# Substitutions in a minibinder against a Clostridium HNH endonuclease

The starting design is an 81-residue helical minibinder, modelled with helices 1 and 3 against an HNH endonuclease from Clostridium, possibly one domain of it.

Target: MSEKYCNECGTSYGVELHHIMSRKQLKPLEDCKHNHVNLCYNHHRDHKTGIHHNRKLYLKYRLIFQNYLEMHLLKDYLTREEIKAVLEIKDKPLDRLLKSITMHKGKYAREDVIIKCMADKKVTEDEILELEL

Starting design: NKEFEAAKERFKEIVKRAVEVFDEVEKGKKVDKKILEELIKLLKAIADYIEKHFPEEEEVKWIKRIARFLREILRELVNRN

Here is the predicted structure of the unmutated complex.
């Protein structure tokens, strides 16, 4: 049957689900499949190499999620339904996510949606440069 | 800038085609290697064009990043075939 594999090294041992945007950072996206990644102990919880203790690994996955949003949310203004289709979350979490975003003629500005999905803080140019070192 | 917006719309069209290919692969469908290679070329060409002709536009940064990201994914798909 299907096994889960660590997205960093491919091992099947000790693999757990990691939330890229944590439930503390952004609860509405906890069930968003695109906000999930499978990581083994070494890349998830280890005190040196795990994502909770490795800034480059942390930034890597934040940028992957941001890239996902940027490549799927292509219109300058999006309907609620278009956003729901990209995030694949239920109505109640979606309503909580979108509650604080100003609408323009019943649509949401692309940039506001992306920033909100990144818990109000996108990956910065300095962070991208840091990741590339 | 009308010319930049037109180039950006062309980029978005190419991105949409790439996403459609990824959806097909995720569903287990085989995708012609020729289509993958063409998308890689298109992404490079449009990103290079935008950078050359509109280097002052703030959005060029994310366009280049997304084009590179998609080309990396597409190359991996080509190599699996």
């Amino acid at each position: 049957m299907s096994e889960k594999y660590c997205n960093e090294c491919g091992t099947s041992y000790g693999v757990e689900l990691h939330h890229i945007m944590s439930r503390k950072q952004l609860k509405p996206l906890e069930d968003c499949k695109h906000n999930h990644v499978n990581l083994c102990y070494n890349h998830h919880r280890d005190h040196k190499t795990g994502i909770h203790h490795n800034r480059k690994l942390y930034l890597k996955y934040r940028l992957i999620f941001q890239n996902y949003l940027e490549m799927h949310l292509l219109k300058d203004y999006l309907t609620r339904e278009e956003i729901k289709a990209v995030l694949e979350i239920k109505d109640k979490p979606l309503d909580r996510l979108l509650k604080s975003i100003t609408m323009h003629k019943g649509k949401y500005a692309r940039e506001d949606v992306i920033i909100k999905c990144m818990a109000d803080k996108k990956v910065t140019e300095d962070e991208i440069l840091e990741l590339e070192l | 800038n009308k010319e930049f917006e037109a180039a950006k719309e062309r980029f978005k069209e190419i991105v949409k085609r790439a996403v459609e290919v990824f959806d097909e692969v995720e569903k287990g469908k085989k995708v012609d290697k020729k289509i993958l290679e063409e998308l890689i070329k298109l992404l490079k060409a449009i990103a290079d064009y935008i950078e050359k002709h509109f280097p002052e536009e703030e959005e060029v940064k994310w366009i280049k990043r997304i084009a590179r990201f998609l080309r990396e994914i597409l190359r991996e798909l080509v190599n699996r075939n």

Helix 1 lies along target M71, H72, L74 and D76. Helix 3 meets the target helix running from L63 to M71 and reaches target R110, E125 and I128.

All structures and outcomes here are computed, and none has been confirmed by experiment. Each variant alters the binder and is compared with the baseline, the best design so far.

## 1. What do Y to K at position 49 and F to Y at position 69 do?

Result: Predicted binding is stronger, and both substitutions enter the baseline. Position 49, in helix 2, has no lasting target contact either way. In helix 3, Y69 rests against target N67 and M71 as F69 does, adding a hydroxyl to the ring. These unchanged contacts do not explain the gain.

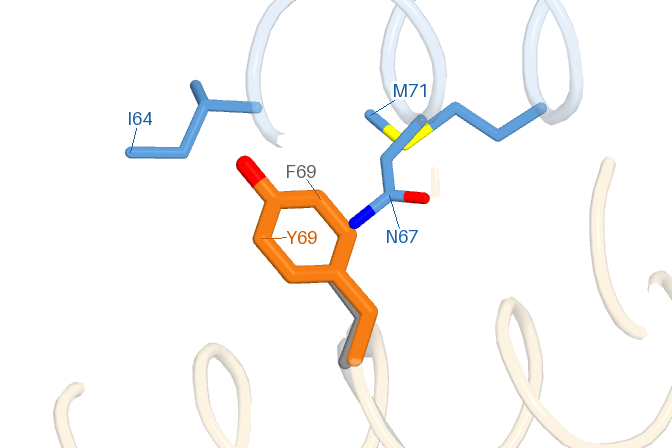
F to Y at position 69 near target I64, N67 and M71, with the old side chain gray, the new orange and target residues blue. Each close-up shows one of several predicted models, with close polar atoms joined by dashes; the text goes by what most predictions agree on, which may be fewer bonds.

## 2. What follows from E to L at position 5 and L to R at position 70?

Result: The variant ranks far worse, with no reliable placement on the target. Baseline E5 sits near the similarly charged target D76, while L70 packs against target M71. Arginine may suit that nonpolar contact poorly, though its effect is not isolated.

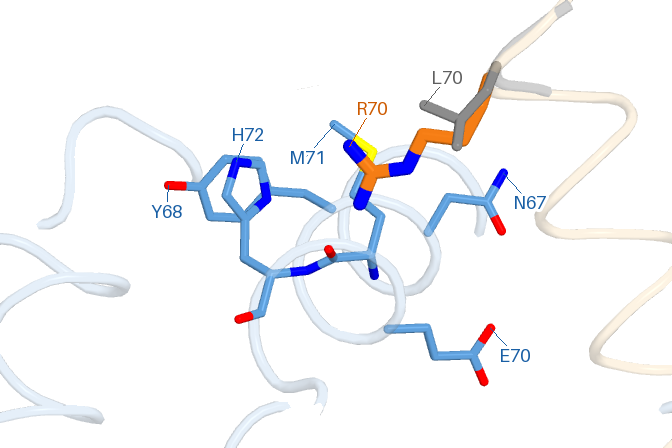
L to R at position 70, overlaid on the baseline pose, with target N67, Y68, E70, M71 and H72.

## 3. How do E to K at position 5 and F to I at position 22 fare?

Result: The pair is predicted to be neutral, so the baseline stays. K5 removes the like-charge pairing with target D76 but finds no stable partner, and I22 loses the phenylalanine's contact with target M71. Either both effects are small or they cancel.

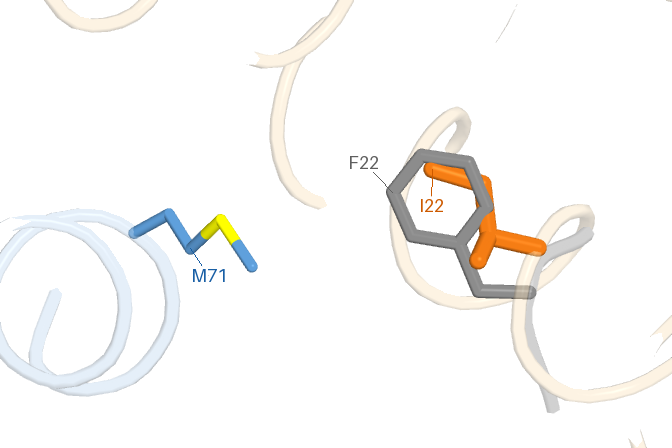
F to I at position 22, with target M71.

## 4. What about K to M at position 8, E to D at position 26 and Y to K at position 69?

Result: The combination is computed to be strongly unfavorable, and the binder sits differently. Uncharged M8 loses the lysine's salt bridge to target D76. D26 grazes target I64, whereas E26 has no steady partner. K69 lies against target E70 instead of N67 and M71. Losing the ring or the salt bridge could underlie the shift.

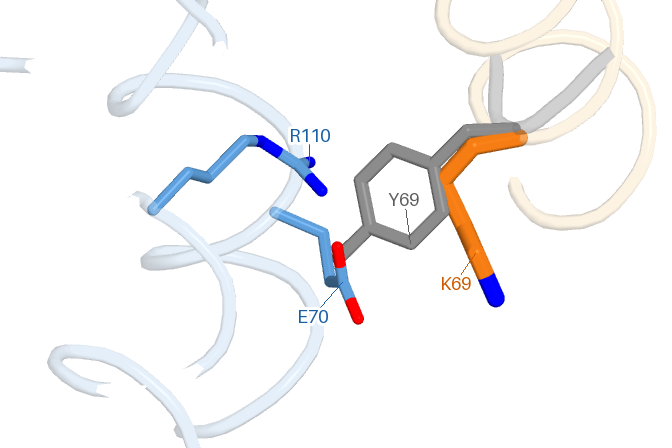
Y to K at position 69, with the old binder overlaid on the new pose, near target E70 and R110.

## 5. What comes of F to L at position 22 and L to K at position 36?

Result: The variant ranks better and becomes the baseline. The smaller L22 gives up contact with target M71, while binder V19 gains it. Position 36, in helix 2, has no steady target contact before or after. Repacking around M71 may contribute, but neither substitution is tested alone.

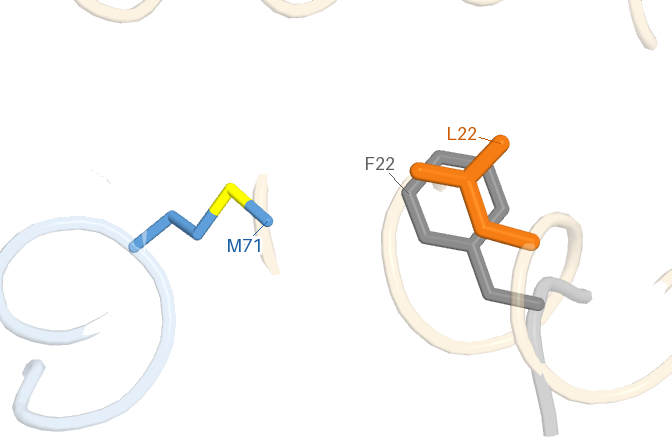
F to L at position 22, with target M71.

## 6. How does the design respond to K to D at position 12 and K to R at position 61?

Result: Predicted binding is much weaker, and the docking becomes uncertain. Baseline K12 packs against target L74, hydrogen bonds to its backbone and forms a salt bridge with target D76; K61 lies against target E125. Aspartate's side chain cannot donate that hydrogen bond and may repel D76, making it the likelier cause.

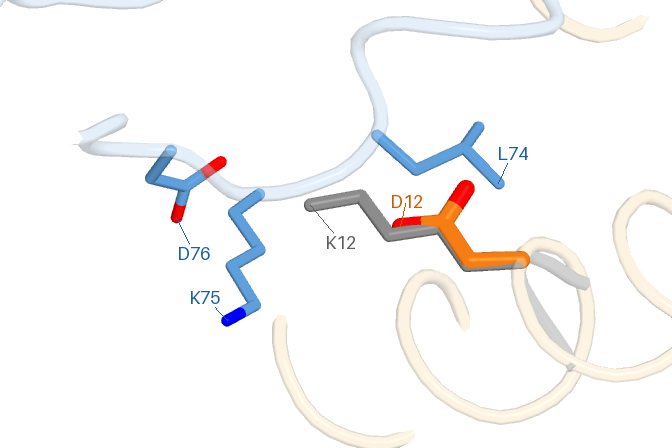
K to D at position 12, overlaid on the baseline pose, with target L74, K75 and D76.

## 7. What happens with K to R at position 8 and R to A at position 65?

Result: The pair is expected to hurt badly, leaving no dependable pose. In this baseline, K8 only brushes target D76. R65, however, packs against target L63 and I128, hydrogen bonds to N67 and forms a salt bridge with E70. Alanine lacks the reach and charge for this, which probably explains the decline.

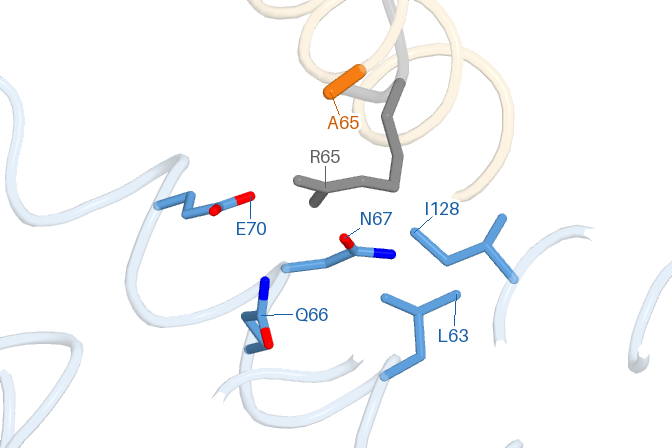
R to A at position 65, overlaid on the baseline pose, with target L63, Q66, N67, E70 and I128.

## 8. What do K to Q at position 12, K to A at position 16 and E to P at position 58 do?

Result: The variant ranks about the same and is not adopted. Q12 keeps the packing and backbone hydrogen bond to target L74, suggesting the lost D76 salt bridge is dispensable here. Position 16 still grazes L74, and position 58 still lacks a steady partner. Elsewhere, binder E59 approaches the similarly charged target D76, and binder V19 loses contact with target M71.

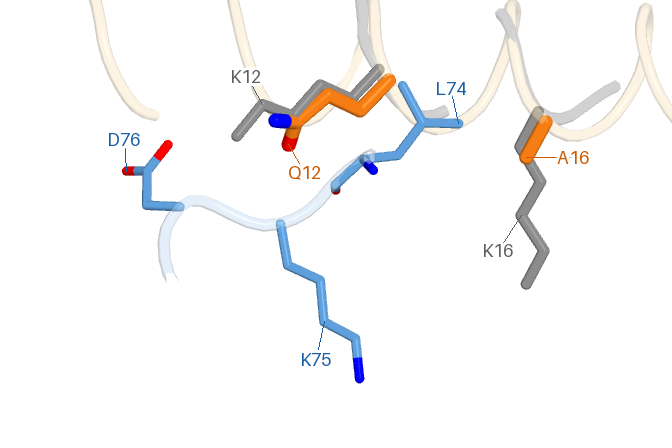
K to Q at position 12 and K to A at position 16, with target L74, K75 and D76.

## 9. How do A to G at position 47, E to P at position 58 and R to K at position 68 fare?

Result: The set is predicted to be beneficial, and all three are carried forward. Positions 47 and 58 make no persistent target contact in either form. In helix 3, K68 only skims target E132, with which R68 forms a salt bridge. The contacts offer no clear reason for the gain.

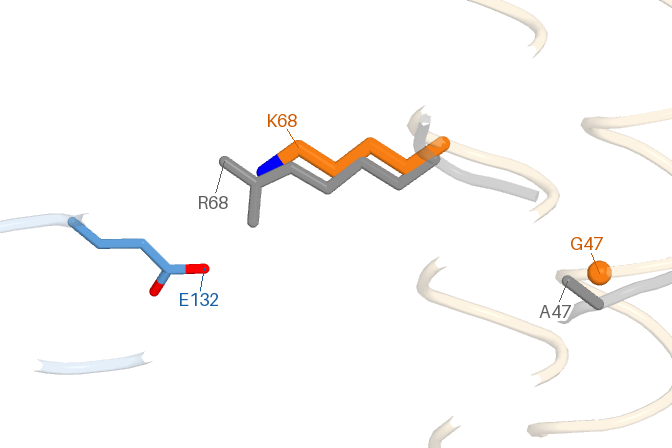
R to K at position 68 and A to G at position 47, with target E132.

## 10. What follows from E to K at position 5 and R to K at position 65?

Result: The pair is computed to be highly unfavorable, with no settled binding position. K5, near target D76, is tolerated in variant 3, which points toward position 65. Lysine keeps the charge but lacks arginine's broad guanidinium group, which may be needed to engage target N67 and E70 together.

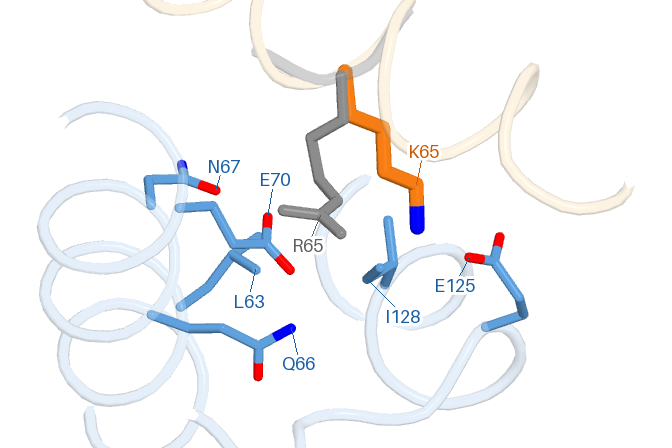
R to K at position 65, overlaid on the baseline pose, with target L63, Q66, N67, E70, E125 and I128.

## 11. What about K to A at position 16 and N to S at position 81?

Result: Predicted binding is essentially unchanged, and the baseline stands. Either residue at position 16 makes only glancing contact with target L74, and the binder's final residue has no steady partner. Both sites appear peripheral.

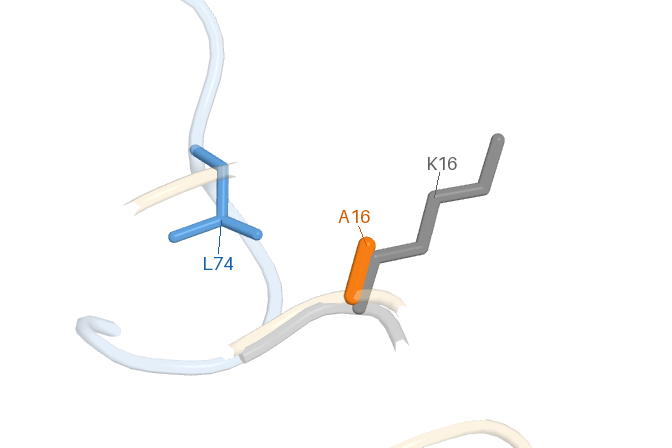
K to A at position 16, with target L74.

## 12. What comes of E to D at position 5 and L to F at position 70?

Result: The variant ranks far worse and cannot be placed with confidence. D5 retains the negative charge that E5 holds near target D76. Phenylalanine is nonpolar like L70, but its rigid ring may fit poorly against target M71.

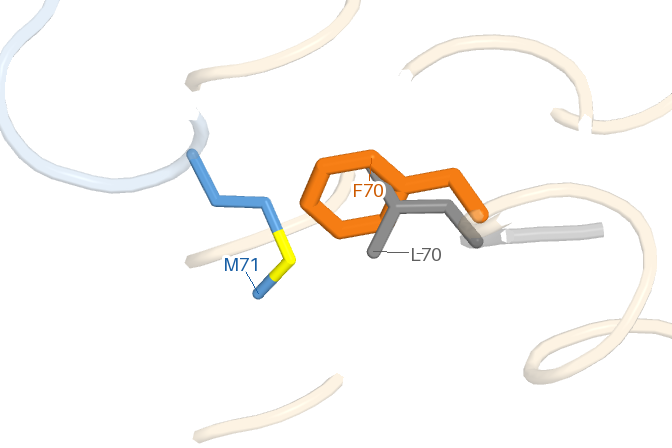
L to F at position 70, with target M71.

## 13. What happens with V to Y at position 15 and L to I at position 70?

Result: The pair is predicted to be severely deleterious, and no reliable pose emerges. Baseline V15 nestles against target M71 and L74, and L70 also meets M71. Tyrosine's bulk or isoleucine's branching near the backbone could disturb this patch.

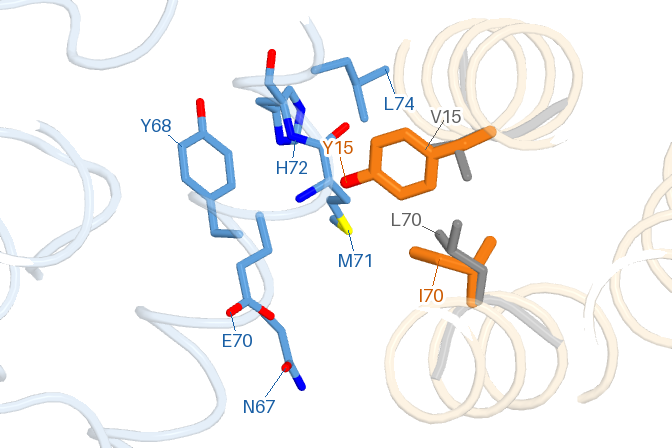
V to Y at position 15 and L to I at position 70, overlaid on the baseline pose, with target N67, Y68, E70, M71, H72 and L74.

## 14. What do V to G at position 19 and K to R at position 68 do?

Result: Predicted binding is far weaker. V19 packs against target M71 and H72, whereas G19 scarcely reaches M71. R68 restores the salt bridge to target E132. Glycine's lost packing and helix flexibility may matter, but R68 could also contribute.

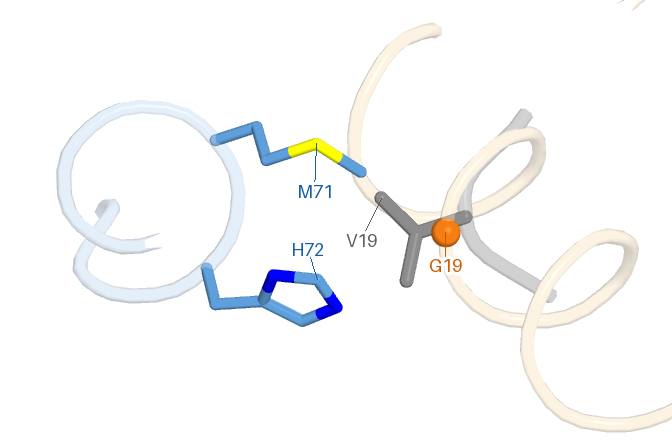
V to G at position 19, with target M71 and H72.

## 15. How do K to R at position 68 and Y to F at position 69 fare?

Result: These reversions are expected to hurt greatly. R68 again bridges to target E132, and F69 adds target I64 to the N67 and M71 contacts, while binder K8 loses its salt bridge to target D76. These shifts do not readily explain so large a decline, though it fits the gains in variants 1 and 9.

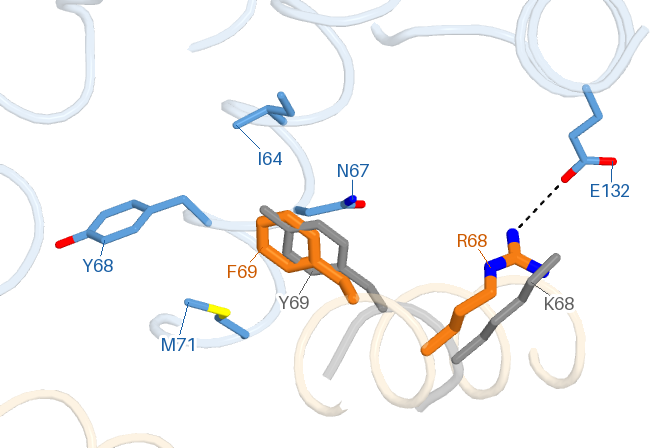
Y to F at position 69 and K to R at position 68, with target I64, N67, Y68, M71 and E132.

## 16. What follows from K to H at position 61 and I to Y at position 66?

Result: The variant ranks much worse, and its placement is uncertain. Baseline K61 lies against target E125, and I66 against target N67 and E70. Histidine is shorter and mostly uncharged, while tyrosine may crowd the target helix; either could be responsible.

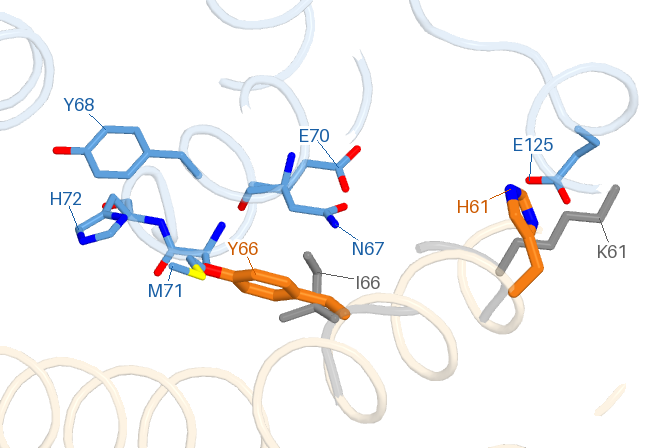
I to Y at position 66 and K to H at position 61, overlaid on the baseline pose, with target N67, Y68, E70, M71, H72 and E125.

## What this target wants from a binder

Variant 9 is the best overall, ranking far better than the start with a confidently predicted interface. Its changed residues are L22, K36, G47, K49, P58, K68 and Y69.

Final design: NKEFEAAKERFKEIVKRAVEVLDEVEKGKKVDKKIKEELIKLLKAIGDKIEKHFPEEPEVKWIKRIAKYLREILRELVNRN

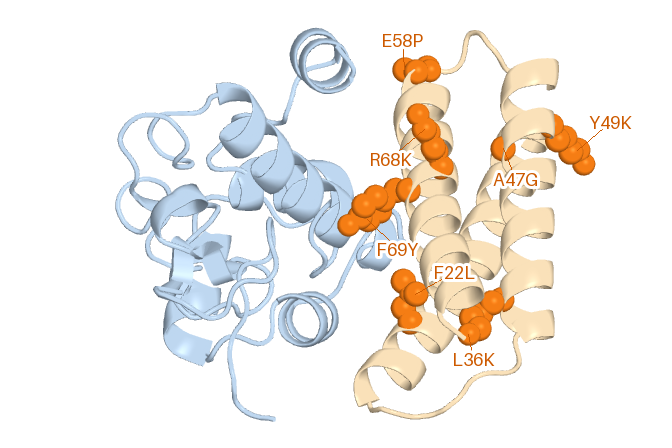
The final complex, with the target pale blue, the binder pale orange and side chains that differ from the start as orange spheres.

Because substitutions come in groups, preferences at single positions are inferences. The predictions favor nonpolar packing around target M71 from binder V15, V19 and L70, together with the ring of Y69. They favor arginine at position 65 to engage target L63, N67, E70 and I128, and a long hydrogen-bond donor at position 12, lysine or glutamine, for the backbone of target L74. Binder K8, K61, W62 and I66 complete the interface, and lysine at position 68 is preferred despite giving up a salt bridge.

The predictions argue against aspartate at position 12, alanine or lysine at 65, lysine at 69, glycine at 19, tyrosine at 15 or 66, and arginine, phenylalanine or isoleucine at 70. Positions 16 and 81 look more forgiving.